The binder covered a mostly helical patch on YhgD, an uncharacterized HTH-type transcriptional regulator from Bacillus subtilis. On this surface, a phenylalanine and two leucines lay among lysines and other polar side chains.

Target sequence: MSIDRKKLILEAATKSFTQFGYKATTMDLVAKLANVGKGTIYTFFKNKEELFDEIFTTLLKEMKQKADEAMEPSLPFHENVHRALFAILEFRKTHQLTIKIFQENAEIGTMAVQEVIQKMERSILSYIKSKIEDGIKSGAIKPCDPELTAFVMLKLYIALIFDWEKQHPPLDKETIAGLLELYVVKGLSAN

The starting design was an 88-residue minibinder that faced the patch with its second and third helices.

Starting sequence: MSKKEEIKELIKQARALQDKMEKRGSVTEEEEREYRRIFFRLMELMDEDDDDDDEEESAALSDEADAVLAGLFNTYFALKYGDYLKNQ

Predicted complex (target, then binder):
């Protein structure tokens, strides 16, 4: 059995970014925590930006995997969209690295952190847009602007999961599903 | 206080803090600030050039500091993030 030094470096870096944030983490600190020589870390990663990007890319893959795992092909389209969005935003709400990224952005506005938050949003929007495109192609939903629809759906869920909770008790998964049905599937008009 | 004396004092403080957190099973806000102060000050001192006359003592002290930093880091992480997250 061989020891993967790159994996040890990534684990130590993830802990340091989670605990200290992007700004306070250095390549020297990560090398020390991973128990590798200072020169050894540079054989794997050119700089902190490259190290952070690989960790964040892995995080985005994990987030998409949670969304994929939440969906079931036998379920109605709108239920699968709900399941995917809820899984994505629950991941964001509970994953310690994402929590730290948003905290660092709010407290200091670190440029590298702002860039990955924007990348995360674009990745989520692209994922949802793809699902909406599939629904249009299959006839499950009416023709619509997939990009704009994905944007509206994401903003709706952010409001329900994060913003509502600021002044109200949290909404559970089934309540949010009912609101999606009311607002998006049926509509509010009595007529 | 000399550089070596400050390092030895920080090691003592780090061990005391780690023991306190482990025994209680939690981290207070004051302990988090103390943790960050000890950790980064010790890192700073260890990064400075040290062409002093006692290379054997400096190497031993550096090894001890590295072990203490790693231990403190892992204890803090486990208490703040690990156990709580695993049960969520």
């Amino acid at each position: 059995m061989s020891i993967d030094r790159k994996k040890l470096i990534l684990e130590a870096a993830t802990k340091s970014f989670t605990q200290f944030g992007y700004k306070a983490t250095t390549m020297d600190l990560v090398a020390k925590l991973a128990n590798v020589g200072k020169g050894t870390i540079y054989t794997f990663f050119k700089n902190k930006e490259e190290l952070f990007d690989e960790i964040f890319t892995t995080l985005l893959k994990e987030m998409k995997q949670k969304a994929d795992e939440a969906m079931e092909p036998s379920l109605p389209f709108h239920e699968n969209v709900h399941r995917a969005l809820f899984a994505i935003l629950e991941f964001r709400k509970t994953h310690q690295l994402t929590i730290k990224i948003f905290q660092e952005n709010a407290e200091i506005g670190t440029m590298a952190v702002q860039e990955v938050i924007q990348k995360m949003e674009r990745s989520i929007l692209s994922y949802i847009k793809s699902k909406i495109e599939d629904g249009i192609k299959s006839g499950a939903i009416k023709p619509c602007d997939p990009e704009l629809t994905a944007f509206v759906m994401l903003k709706l869920y952010i409001a329900l999961i994060f913003d509502w909770e600021k002044q109200h008790p949290p909404l559970d998964k089934e309540t949010i599903a009912g609101l999606l049905e009311l607002y998006v599937v049926k509509g509010l008009s009595a007529n | 206080m000399s550089k070596k004396e400050e390092i030895k004092e920080l090691i003592k403080q780090a061990r005391a803090l780690q023991d306190k957190m482990e025994k209680r099973g939690s981290v207070t806000e004051e302990e988090e600030r103390e943790y960050r102060r000890i950790f980064f000050r010790l890192m700073e001192l260890m990064d400075e050039d040290d062409d002093d006359d006692d290379e054997e003592e400096s190497a031993a002290l550096s090894d001890e500091a590295d072990a203490v930093l790693a231990g403190l880091f892992n204890t803090y992480f486990a208490l703040k993030y690990g156990d709580y997250l695993k049960n969520q």

Nothing was measured at the bench: all structures and effects on binding were computed predictions.

Trial 1 put phenylalanine in place of Tyr76 on binder helix 3, and it outperformed the start in silico, becoming the current lead. Either ring rested against target Gln19, so that contact apparently needed no hydroxyl. Binder Arg36 also gained a hydrogen bond to the backbone of that glutamine, which may have contributed.

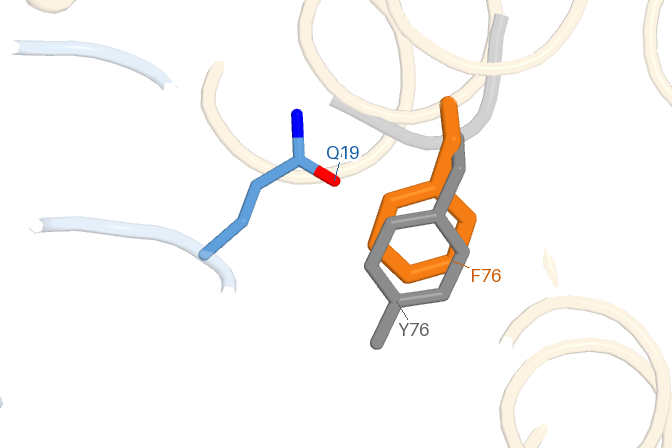
Phenylalanine in place of Tyr76 beside target Gln19, with the old side chain gray, the new one orange and the target blue. Here and below, any dashes link polar atoms that lie close in one sampled model; the text counts only contacts that most of the models share.

Trial 2 placed alanine, phenylalanine and aspartate in place of Gly71, Tyr84 and Leu85, respectively, on helix 3. Predicted binding was essentially unchanged, and the current lead stayed. Position 71 made no lasting contact either way. The ring at 84 moved from target Thr18 and Gln96 to Glu11, Thr14 and Lys15, while position 85 exchanged packing against target Thr14 and Lys15 for possible repulsion from Glu11.

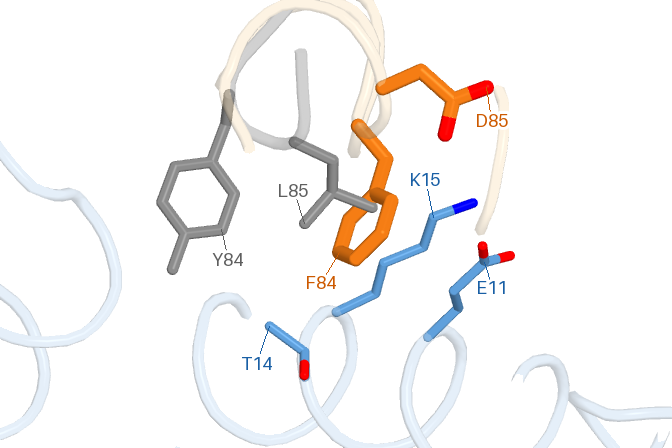
Phenylalanine and aspartate in place of Tyr84 and Leu85, overlaid near target Glu11, Thr14 and Lys15.

Trial 3 combined asparagine in place of Arg36, isoleucine in place of Phe39 and arginine in place of Ala70. The set was predicted to boost binding and was carried forward. On helix 3, alanine had only grazed target Leu33, whereas the long arginine lay along target Lys32, Leu33 and Asn35, hydrogen bonding to Asn35 and the Lys32 backbone. Both helix 2 mutations gave up contacts, making arginine the likeliest contributor, although it was not tested alone.

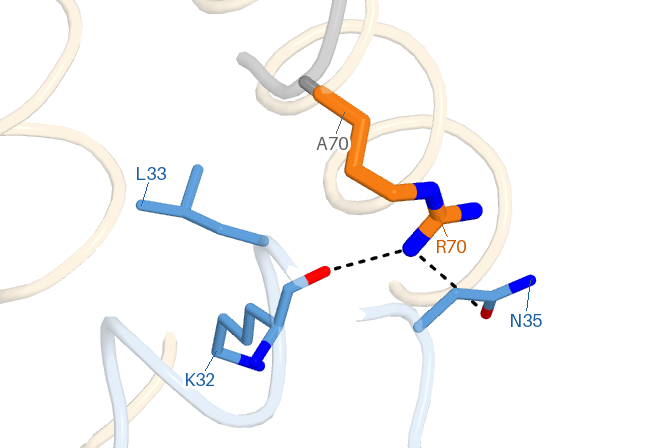
Arginine in place of Ala70, with target Lys32, Leu33 and Asn35.

Trial 4, with tyrosine in place of Phe40 and aspartate in place of Gln88, underperformed the current lead in silico. The helix 2 ring kept target Phe20 but lost Ala24, and the binder's terminal residue lost its faint contact with target Glu62 and His95.

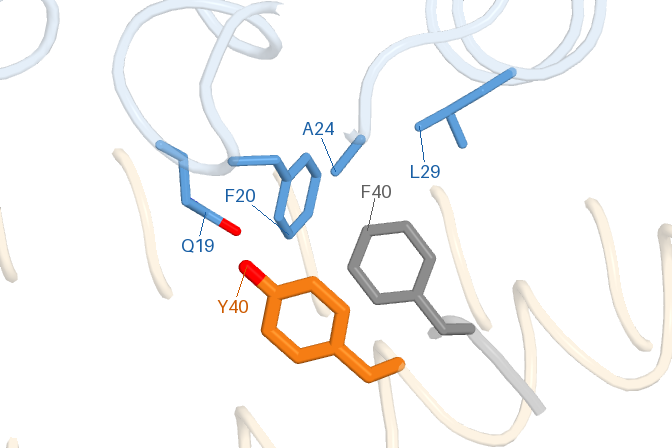
Tyrosine in place of Phe40, with target Gln19, Phe20, Ala24 and Leu29.

Trial 5 tested tyrosine in place of Phe40 alone, which was also predicted to diminish binding. Again the ring lost target Ala24, binder Tyr35 left target Phe20, and binder Met43 left target Asp28 and Lys32. The added hydroxyl probably fitted this nonpolar spot poorly and disturbed neighboring packing.

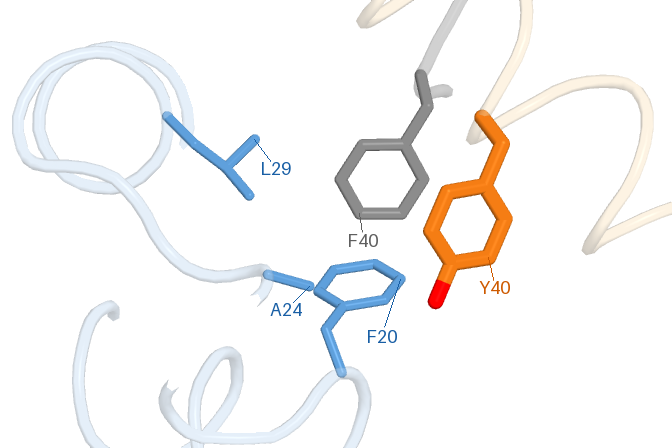
Tyrosine in place of Phe40, with target Phe20, Ala24 and Leu29.

Trial 6 introduced methionine in place of Tyr81 on helix 3 and underperformed badly in silico. Tyrosine had rested against target Thr18 and Gln96. The mutant could not be placed reliably on the target, so its contacts were unknown, but a flexible chain may have been a poor substitute for a flat ring.

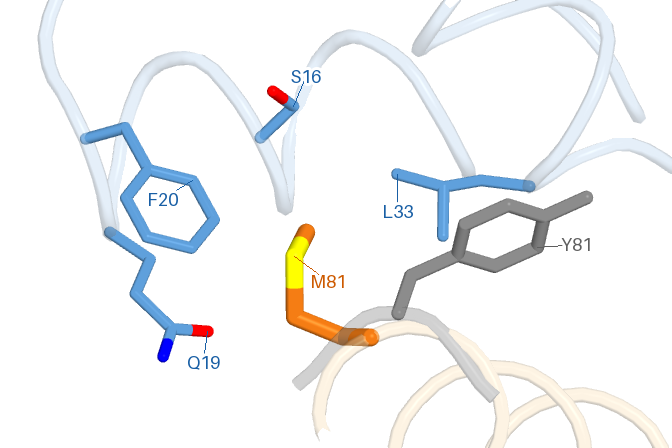
Methionine in place of Tyr81, overlaid near target Ser16, Gln19, Phe20 and Leu33.

In trial 7, histidine in place of Tyr81 and leucine in place of Gln88 left predicted binding about level and were not kept. Histidine preserved the packing against target Thr18 and hydrogen bonded to Gln19 and Gln96, while leucine met target His95. A polar ring thus seemed an acceptable replacement at 81.

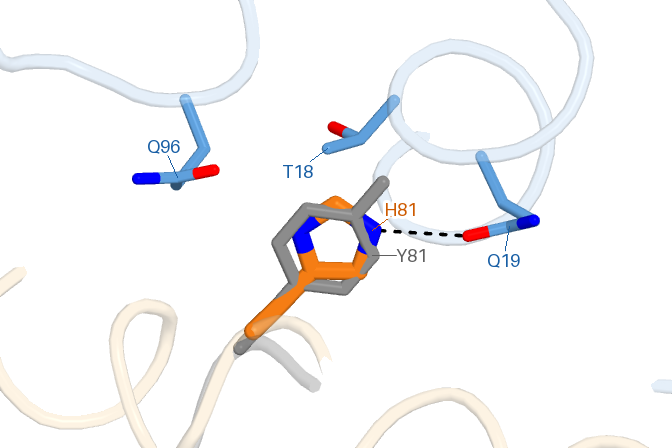
Histidine in place of Tyr81, with target Thr18, Gln19 and Gln96.

Trial 8 brought alanine in place of Met43, aspartate in place of Ser62 and tryptophan in place of Tyr84. It roughly matched the current lead in silico and was set aside. Alanine scarcely reached target Leu29 and Lys32, which methionine had covered, and position 62 stayed out of the interface. Tryptophan left target Thr18 but lay against His95 and Gln96 and hydrogen bonded to the Thr94 backbone. Gains and losses may have cancelled.

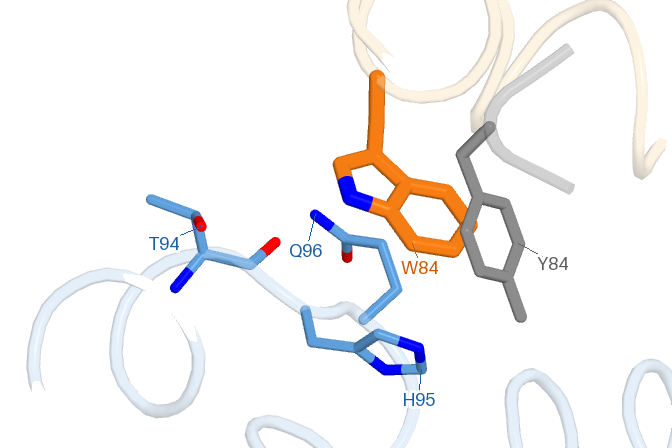
Tryptophan in place of Tyr84, overlaid near target Thr94, His95 and Gln96.

Trial 9 isolated phenylalanine in place of Tyr84, which made no appreciable difference to predicted binding and was not adopted. The ring still touched target Thr18 but lost the hydrogen bond to it and the contact with target Gln96, suggesting that neither mattered much.

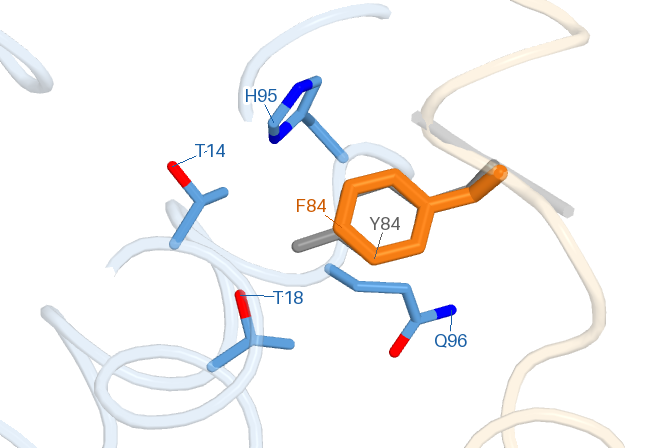
Phenylalanine in place of Tyr84, with target Thr14, Thr18, His95 and Gln96.

Trial 10 paired leucine in place of Met43 with aspartate in place of Arg70, and was predicted to diminish binding sharply. No dependable bound arrangement emerged. A short acid could hardly reproduce arginine's reach or donate its hydrogen bonds to target Lys32 and Asn35, though the branched leucine may have shared the blame.

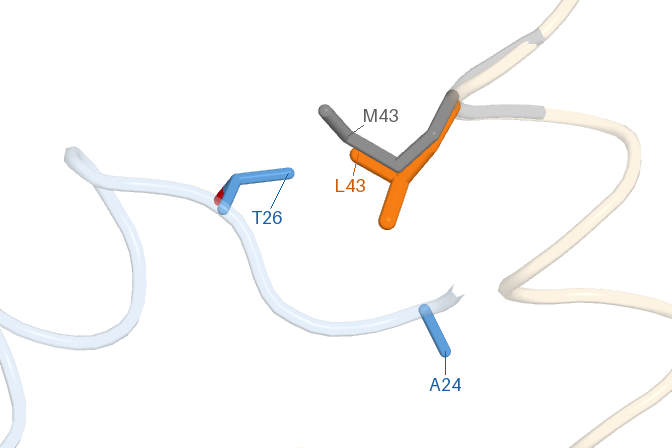
Leucine in place of Met43, overlaid near target Ala24 and Thr26.

With methionine in place of Phe40 and glycine in place of Arg70, trial 11 greatly underperformed in silico. The binder's placement was again uncertain. The mutations removed both the ring against target Phe20 and Ala24 and the side chain reaching target Asn35, and their costs could not be separated.

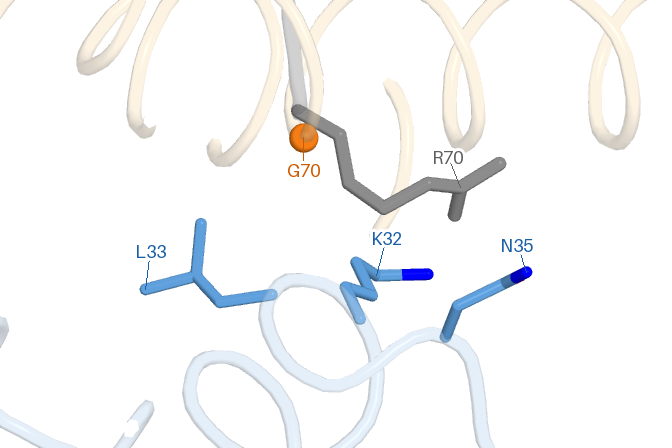
Glycine in place of Arg70, with target Lys32, Leu33 and Asn35.

Trial 12 used leucine in place of Phe73 and phenylalanine in place of Tyr81, a pair predicted to diminish binding severely. From helix 3, Phe73 had spanned target Lys15, Ser16, Phe20 and Leu33, whereas leucine sat against Leu29, Lys32 and Leu33. The ring at 81 kept target Thr18 but traded Gln96 for Gln19. Losing the aromatic bridge, the hydroxyl or both could have been responsible.

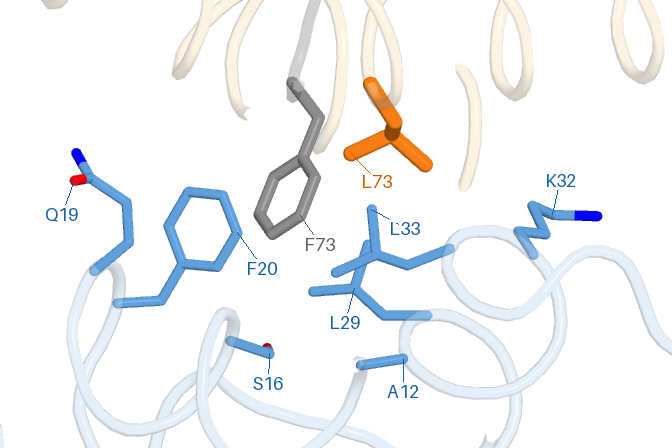
Leucine in place of Phe73, with target residues including Ser16, Phe20, Leu29, Lys32 and Leu33.

Trial 13 put asparagine in place of Arg70 and tyrosine in place of Phe76, and underperformed by a wide margin in silico. Asparagine hydrogen bonded to the backbone of target Leu33 but lacked arginine's packing and its bonds to target Lys32 and Asn35. Tyrosine still met target Gln19 but reversed the favorable mutation of trial 1, so both changes plausibly hurt.

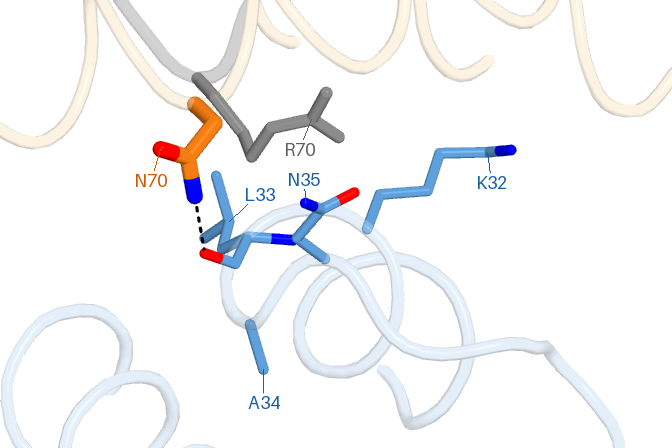
Asparagine in place of Arg70, with target Lys32, Leu33, Ala34 and Asn35.

In trial 14, isoleucine in place of Leu69 and tryptophan in place of Tyr84 were predicted to boost binding slightly, and this design became the current lead. On helix 3, leucine had packed against target Leu33, while isoleucine only brushed Leu29, Lys32 and Leu33. Tryptophan kept target Gln96 and exchanged Thr18 for His95. Its broader ring may have suited that site, but neither mutation was tested alone.

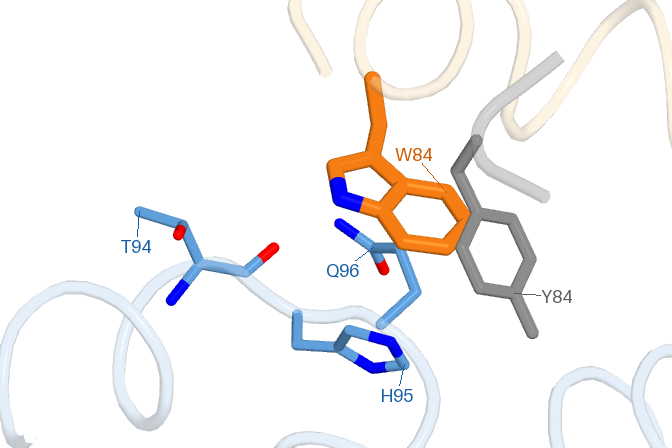
Tryptophan in place of Tyr84, overlaid beside target Thr94, His95 and Gln96.

Trial 15 combined alanine in place of Glu29, leucine in place of Asp66 and glycine in place of Ala78, and underperformed the current lead in silico. Leucine still touched target Lys32 but could not form aspartate's salt bridge. Binder positions 29 and 78 made no persistent target contact, although glycine might have destabilized helix 3.

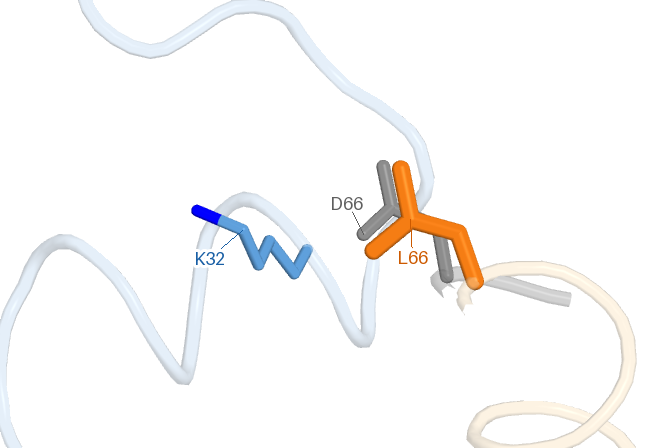
Leucine in place of Asp66, with target Lys32.

Trial 16 tested alanine in place of Met43 alone, and it was predicted to diminish binding. Methionine had stretched from helix 2 across target Asp28, Leu29 and Lys32, but alanine reached only the lysine. New salt bridges from binder Asp47 to target Lys32 and Lys38 apparently did not compensate. The accompanying mutations in trial 8 may have masked this cost.

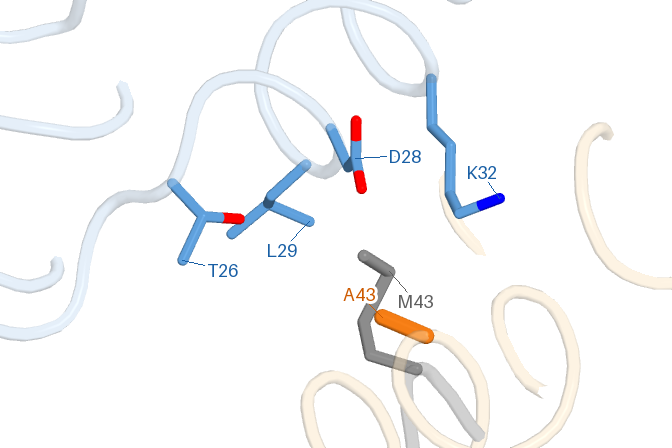
Alanine in place of Met43, with target Thr26, Asp28, Leu29 and Lys32.

The best design overall came from trial 14 and far outperformed the start in silico, with a confidently predicted interface. Its retained mutations gave it Asn36, Ile39, Ile69, Arg70, Phe76 and Trp84.

Final sequence: MSKKEEIKELIKQARALQDKMEKRGSVTEEEEREYNRIIFRLMELMDEDDDDDDEEESAALSDEADAVIRGLFNTFFALKYGDWLKNQ

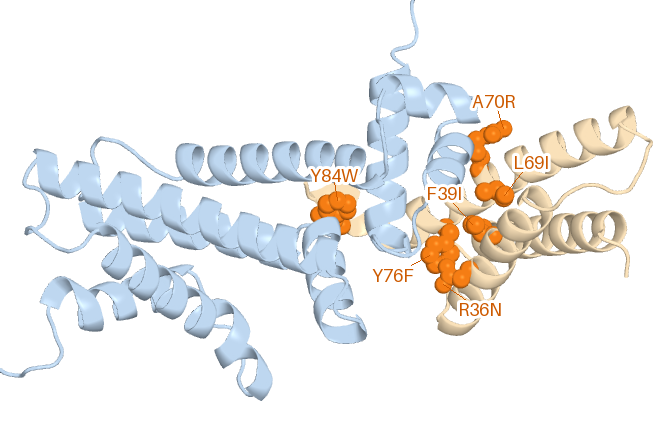
The final complex, with the target pale blue, the binder pale orange and side chains that differ from the start as orange spheres.

The predictions favored a binder with an aromatic face around target Gln19 and Phe20: phenylalanine at binder positions 40 and 76, and probably at 73. Toward target Thr18 and Gln96, they favored a ring at binder position 81, either tyrosine or apparently histidine, while position 84 accepted several aromatics. Around target Lys32, they favored long side chains, binder Met43 for packing and Arg70 for packing and hydrogen bonds, along with an acid at 66. The evidence for positions 66, 70 and 73 came only from combined mutations. The changes to avoid were a hydroxyl on the rings at 40 or 76, loss of the ring at 81, truncation at 43 and, less certainly, smaller residues at 70 or 73 and loss of the charge at 66.